The nanobody covered a largely helical patch of the PRD domain protein (TIGR03582 family) from Dielma fastidiosa, where hydrophobic side chains lay among histidines and acidic residues. Structures and effects alike were computed, by comparing the interfaces of predicted complexes, and none was measured.

Target sequence: MKLKYLDTILNNSDVSAEVSEEIVRCMKQVDEKLKQLKIEFSDENAEMVFTNHLVALTKRILSKEFIPDLDDSLMEGVSLQAMQLSEELVKDLFESHGCEVNKSELFLVATHIQLYLENRKDGKNNE

Starting nanobody sequence: QVQLQESGGGLVQAGGSLRLSCAASGSVFALIKTGWYRQAPGKQRELLASILLGGKASYADSVKDRFTISRDNAKNTVYLQINSLKPEDTAVYYCNSLIYLRSAALNPYWGQGTQVTVSS

Here is the predicted structure of the unmutated complex.
């Protein structure tokens, strides 16, 4: 995750300086998790879209206002590996802010991980 | 801005085949769930098939032996192969997709439809 995307996203956002600083701290922690999990986006556009999503997720965690519950059948659209990596990546982000891990939010993160796993160097697109 | 576009319809003789396409354009990240529907004159719109991001598909019993849904995530496109066509398959075919945008929004979209006409 490149911090330059973060500055651009936050400058275009309607958040206080205090909220902005907390988001930056959270994104640095998630970036460390990405490194530990060896998740490295090779596509700059995919990396930017993922960063924008994580900022939006962090804002929702700080406000405790999550997306509406998604139909459970949608969860079958991502692999168990993608869901497990999603949880490992963001579980501490929820819990450090007094939130229970939200399944619908994990699913949205997992869609990014799913497509990453399908497109990484030693895996081919399943189409 | 974000649009779904159906294509591949037309006039075909009974027993023929068509391949319909549903392509998303604009700032699209992924198609989370996409369905193909049809509506004949004077009838309600009916769901024919759906497909999830990872490729899991579901079919209406009336078409499961003749229709095949597939997707190409790299192109943000979903296909419906419609085989052994009958005059009763004459309808406007629509796609609907729950689209995950690059802006992080998640919204449903409908296409404008493509006409399929099957002559006897």

Numbering ran sequentially along each chain rather than by an antibody scheme. All swaps were in the nanobody, and each variant was built on and compared with the parent, the leading design at that point. Initially, F29 and I32 of CDR1 lay against the target helix bearing T111, CDR2 met target E76 and G77, and Y100 of CDR3 hydrogen-bonded to target H53 and H112.

The first variant, L31I with G54N, was expected to reduce affinity greatly. No reliable complex was modelled. L31 had made no consistent target contact, whereas G54 had formed a backbone hydrogen bond with target G77; which swap mattered was unclear.

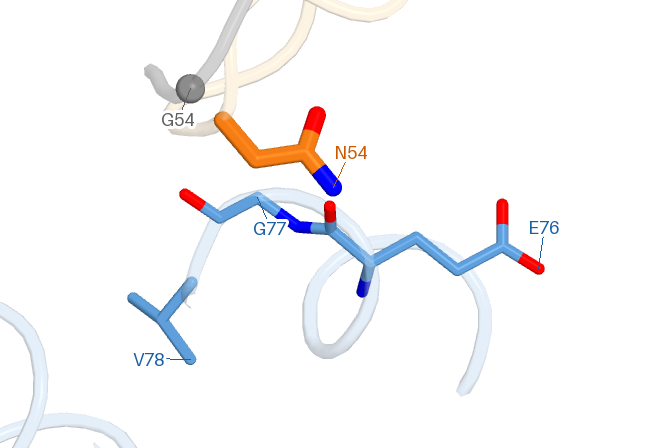
G54N overlaid on the parent's pose near target E76, G77 and V78, with old side chains gray, new ones orange and target residues blue. These views use one predicted model apiece and draw its polar contacts as dashes; only those that persist from model to model count as bonds in the text.

G54N with L101R was expected to enhance affinity and became the parent. N54 kept the backbone bond to target G77 and added a hydrogen bond to the backbone of E76, a plausible gain for a small amide beside exposed main chain. Neither residue at 101 engaged the target steadily. The previous loss now seemed more likely due to L31I, perhaps through altered CDR1 shape.

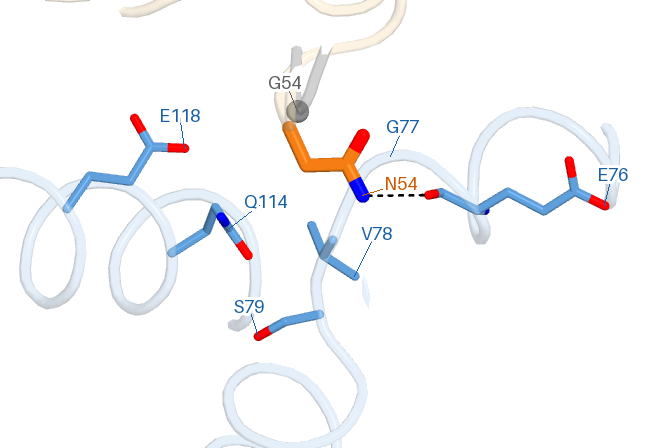
G54N beside target E76, G77 and V78.

L53T with Y100L was strongly disfavored by the calculation. L53 had rested against target T111, Q114 and L115, while Y100 had bonded to both histidines and touched L108 and T111. Shortening both side chains may have removed too much contact, and no dependable binding mode emerged.

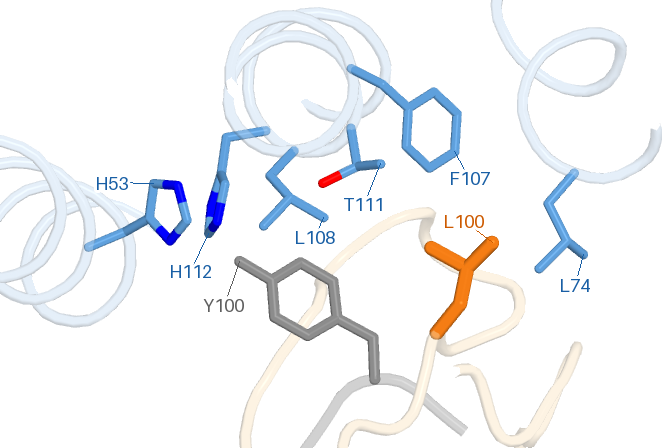
Y100L among target H53, L108, T111 and H112.

Combining L52M and L53I gave a variant expected to be a much weaker binder, with no well-defined placement. The leucines had covered target E76 and G77 on one side and the T111 helix on the other. Both replacements were hydrophobic, suggesting that shape mattered in CDR2.

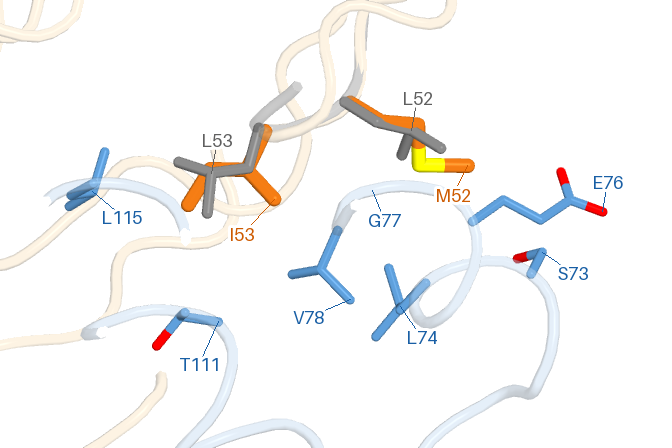
L52M and L53I overlaid on the parent's pose near target E76, G77, T111 and L115.

F29R with L106V was far inferior by the score, and its docking was uncertain. F29 had nestled among target V49, H112 and L115, a largely nonpolar site probably ill suited to a charge. Valine also offered less reach toward target L70, which L106 had touched.

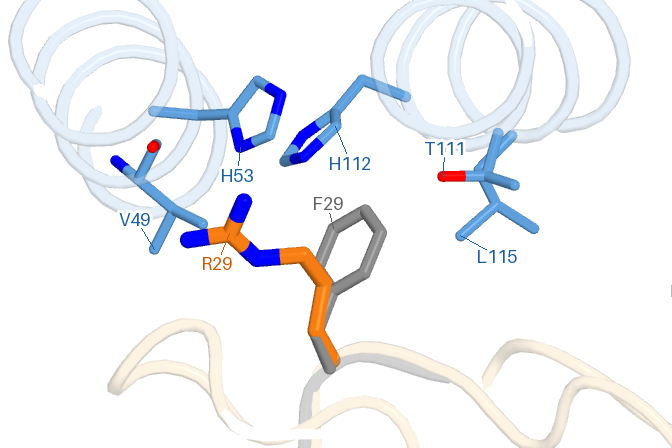
F29R overlaid on the parent's pose near target V49, H112 and L115.

K33D and L98F together were expected to reduce affinity sharply. Both original side chains had contacted target L74. A short carboxylate could hardly mimic the hydrocarbon stem of lysine, and phenylalanine may have crowded the site, although the model was too uncertain to show either.

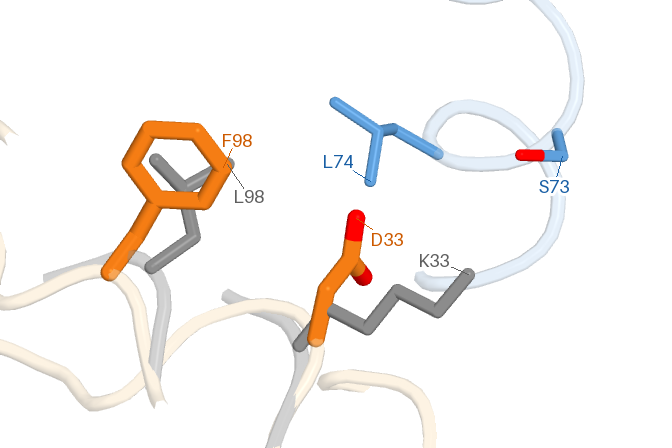
K33D and L98F overlaid on the parent's pose near target S73 and L74.

For F29W with Y100F, the calculation strongly favored the parent and found no convincing arrangement for the variant. Both positions stayed aromatic, but tryptophan needed more room beside target V49 and L115, and phenylalanine lacked the hydroxyl for bonding to target H53 and H112.

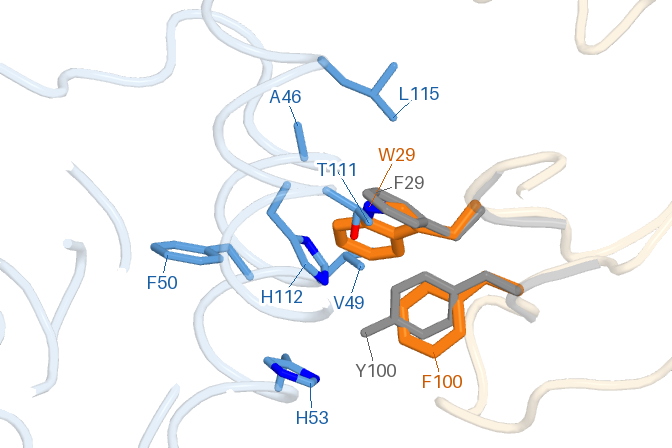
F29W and Y100F overlaid on the parent's pose near target V49, H53, H112 and L115.

A30L with R101N was inferior by the score. L30 leaned on target L115, which alanine had only grazed, while position 101 still made no stable contact. However, nanobody L53 and N73 lost contact with L115, and framework R71 lost a salt bridge to target E118. The larger side chain may have displaced its neighbours.

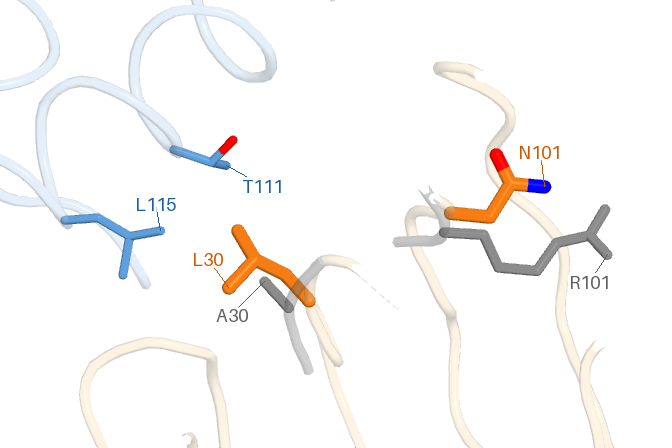
A30L and R101N, with target T111 and L115.

The F29Y and L52M variant was expected to bind far more weakly and could not be placed reliably. Tyrosine added a hydroxyl where F29 had met target V49 and L115, and methionine replaced the branched side chain over target E76 and G77. Either might have disturbed the fit.

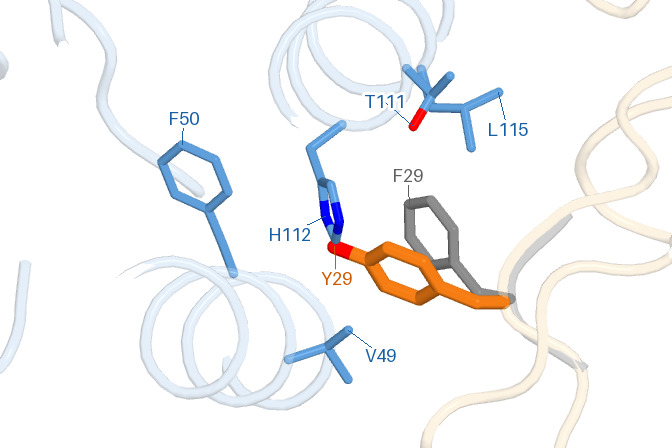
F29Y overlaid on the parent's pose near target V49, H112 and L115.

Pairing F29G with L52I was heavily disfavored, leaving the binding geometry unresolved. Glycine removed the ring that had covered target V49, H112 and L115, and isoleucine moved a branch nearer the backbone opposite target E76 and G77.

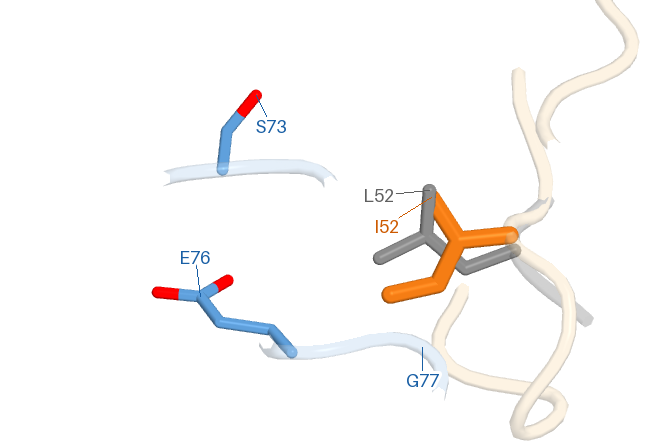
L52I overlaid on the parent's pose near target S73, E76 and G77.

L52Q with L53Y was expected to cause a large loss of affinity. A polar amide replaced the leucine over target E76 and G77, and a bulky ring replaced the one against target T111, Q114 and L115. Without a trustworthy complex, their effects could not be separated.

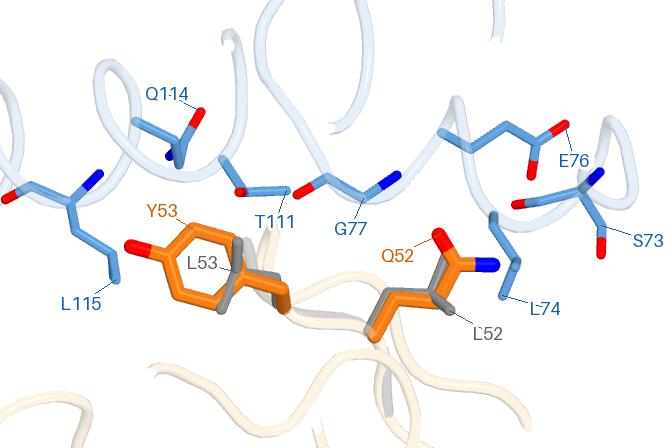
L52Q and L53Y overlaid on the parent's pose near target E76, G77, T111 and L115.

F29T with N54L proved much inferior by the score, and the nanobody moved on the target. T29 only brushed target H53 and L108, abandoning the phenylalanine's site. L54 reached target G77, V78, F107 and T111 but lost both hydrogen bonds. The new hydrophobic contacts apparently did not compensate.

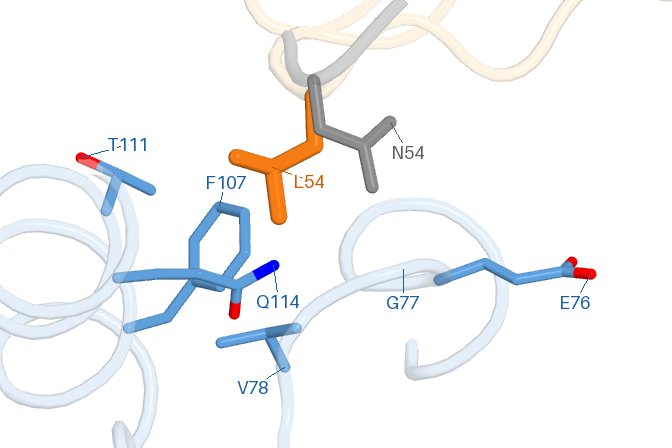
N54L near target G77, V78, F107 and T111, with the parent overlaid on the new pose.

F29E with Y100N was expected to be a far weaker binder, again in an altered orientation. E29 retained contact with target V49 and bonded to H53 and H112 but left L115, while N100 scarcely reached the tyrosine's former partners. Bonding to the histidines thus seemed a poor substitute for hydrophobic coverage.

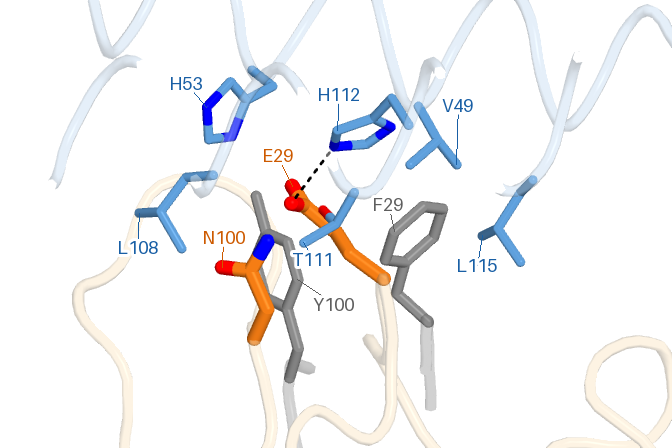
F29E and Y100N among target V49, H53, L108 and H112.

The calculation strongly disfavored K33S with N54K and yielded no credible complex. Serine was probably too short to preserve contact with target L74, and lysine replaced the amide that had bonded to the backbone of target E76.

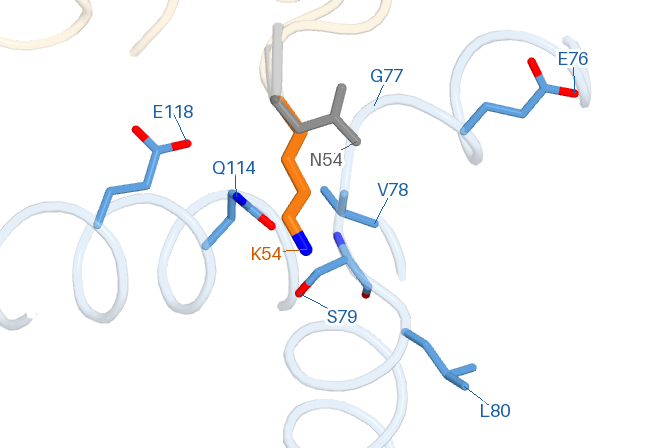
N54K overlaid on the parent's pose near target E76, G77 and V78.

N54R with R102N was favored by the calculation and was carried forward. R54 preserved the hydrogen bonds to the target's E76 and G77 backbone and extended across V78, S79 and Q114, so a long, basic residue could be accommodated here. N102 made no persistent contact, where arginine had skimmed target V49 and N52. Neither swap could be credited alone.

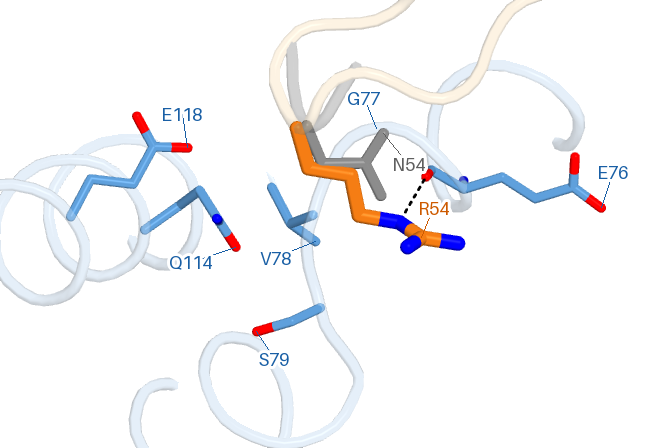
N54R beside target E76, G77, V78, S79 and Q114.

Y100L with the reversion N102R was expected to reduce affinity severely. The nanobody repositioned: L100 touched target I67 instead of the histidines and L108, and F29 lost target V49, H112 and L115. R102 found no lasting partner.

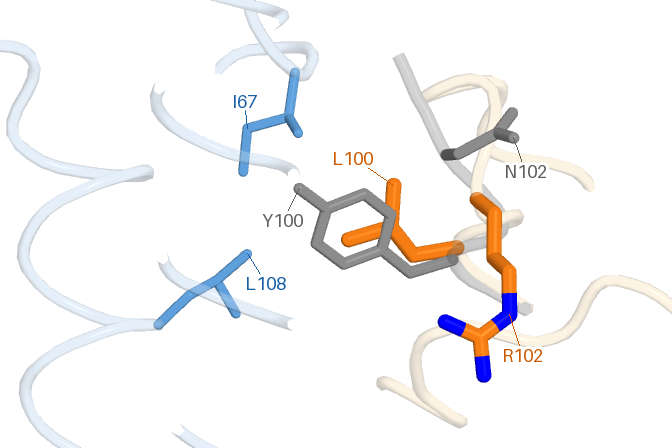
Y100L and N102R with target I67 and L108, the parent overlaid on the new pose.

R54N with Y100L was expected to be a stronger binder and replaced the parent. N54 kept the hydrogen bonds to the target backbone while giving up the arginine's wider reach. L100 lay against target H53 and L108 without the tyrosine's hydrogen bonds. The backbone of nanobody A104 gained a bond to target R60, although framework N73 lost target L115 and E118. Both earlier Y100L variants had carried R102, suggesting that leucine worked with N102 and a slightly resettled CDR3, though other differences prevented a firm conclusion.

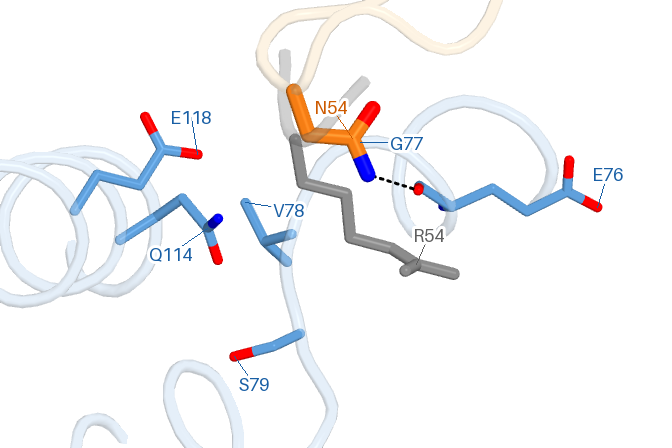
R54N beside target E76, G77, V78, S79 and Q114.

A30G with A104S was about equal by the score, and the parent was retained. S104 added a hydrogen bond to target H53 and still bonded to R60, but G30 gave up a marginal contact with target L115, and nanobody L106 lost target L108. These small changes may have cancelled.

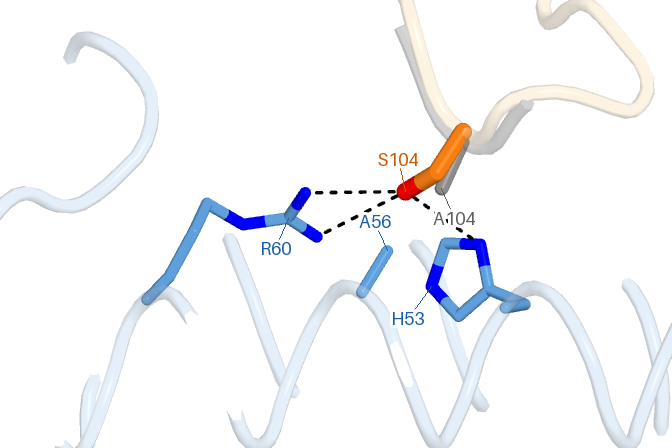
A104S beside target H53, A56 and R60.

The best design overall carried G54N, Y100L, L101R and R102N. It had a confidently modelled interface and was expected to be a much stronger binder than the starting nanobody.

Final nanobody sequence: QVQLQESGGGLVQAGGSLRLSCAASGSVFALIKTGWYRQAPGKQRELLASILLNGKASYADSVKDRFTISRDNAKNTVYLQINSLKPEDTAVYYCNSLILRNSAALNPYWGQGTQVTVSS

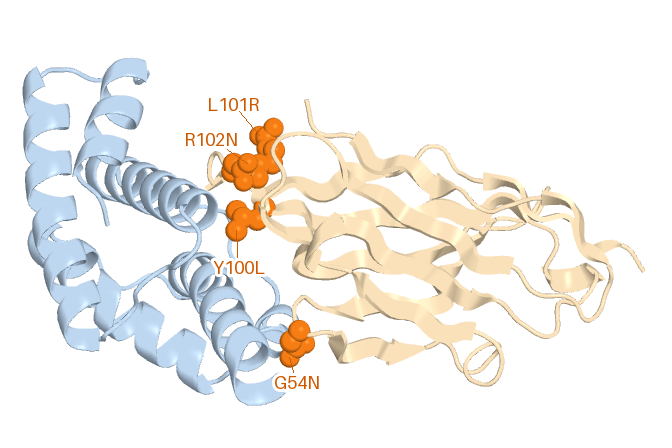
The final complex, with the target pale blue, the nanobody pale orange and side chains differing from the start as orange spheres.

Taken together, the predictions favored a hydrophobic interface edged by hydrogen bonds involving the backbone. Phenylalanine at nanobody position 29 covered target V49, T111, H112 and L115, with I32 against target F107 and T111. Leucines at 52 and 53 met target E76, G77, T111 and L115, while K33 and L98 shared target L74, and L106 reached target L70 and L108. Every variant altering position 29, 33, 52, 53, 98 or 106 was strongly disfavored, even with conservative swaps, although swaps always came in pairs and individual blame remained uncertain.

At the edges, the predictions favored asparagine or arginine at 54 bonding to the backbone of target E76 and G77, alongside a salt bridge from K56 to target E76. In CDR3, the preferred combination was L100 against target H53 and L108, N102 with its backbone bonded to target N52, and a small residue at 104 bonded to target R60. The calculations argued against extra bulk at 30, leucine at 100 alongside R102, and trading hydrophobic coverage for polar contacts with the histidines.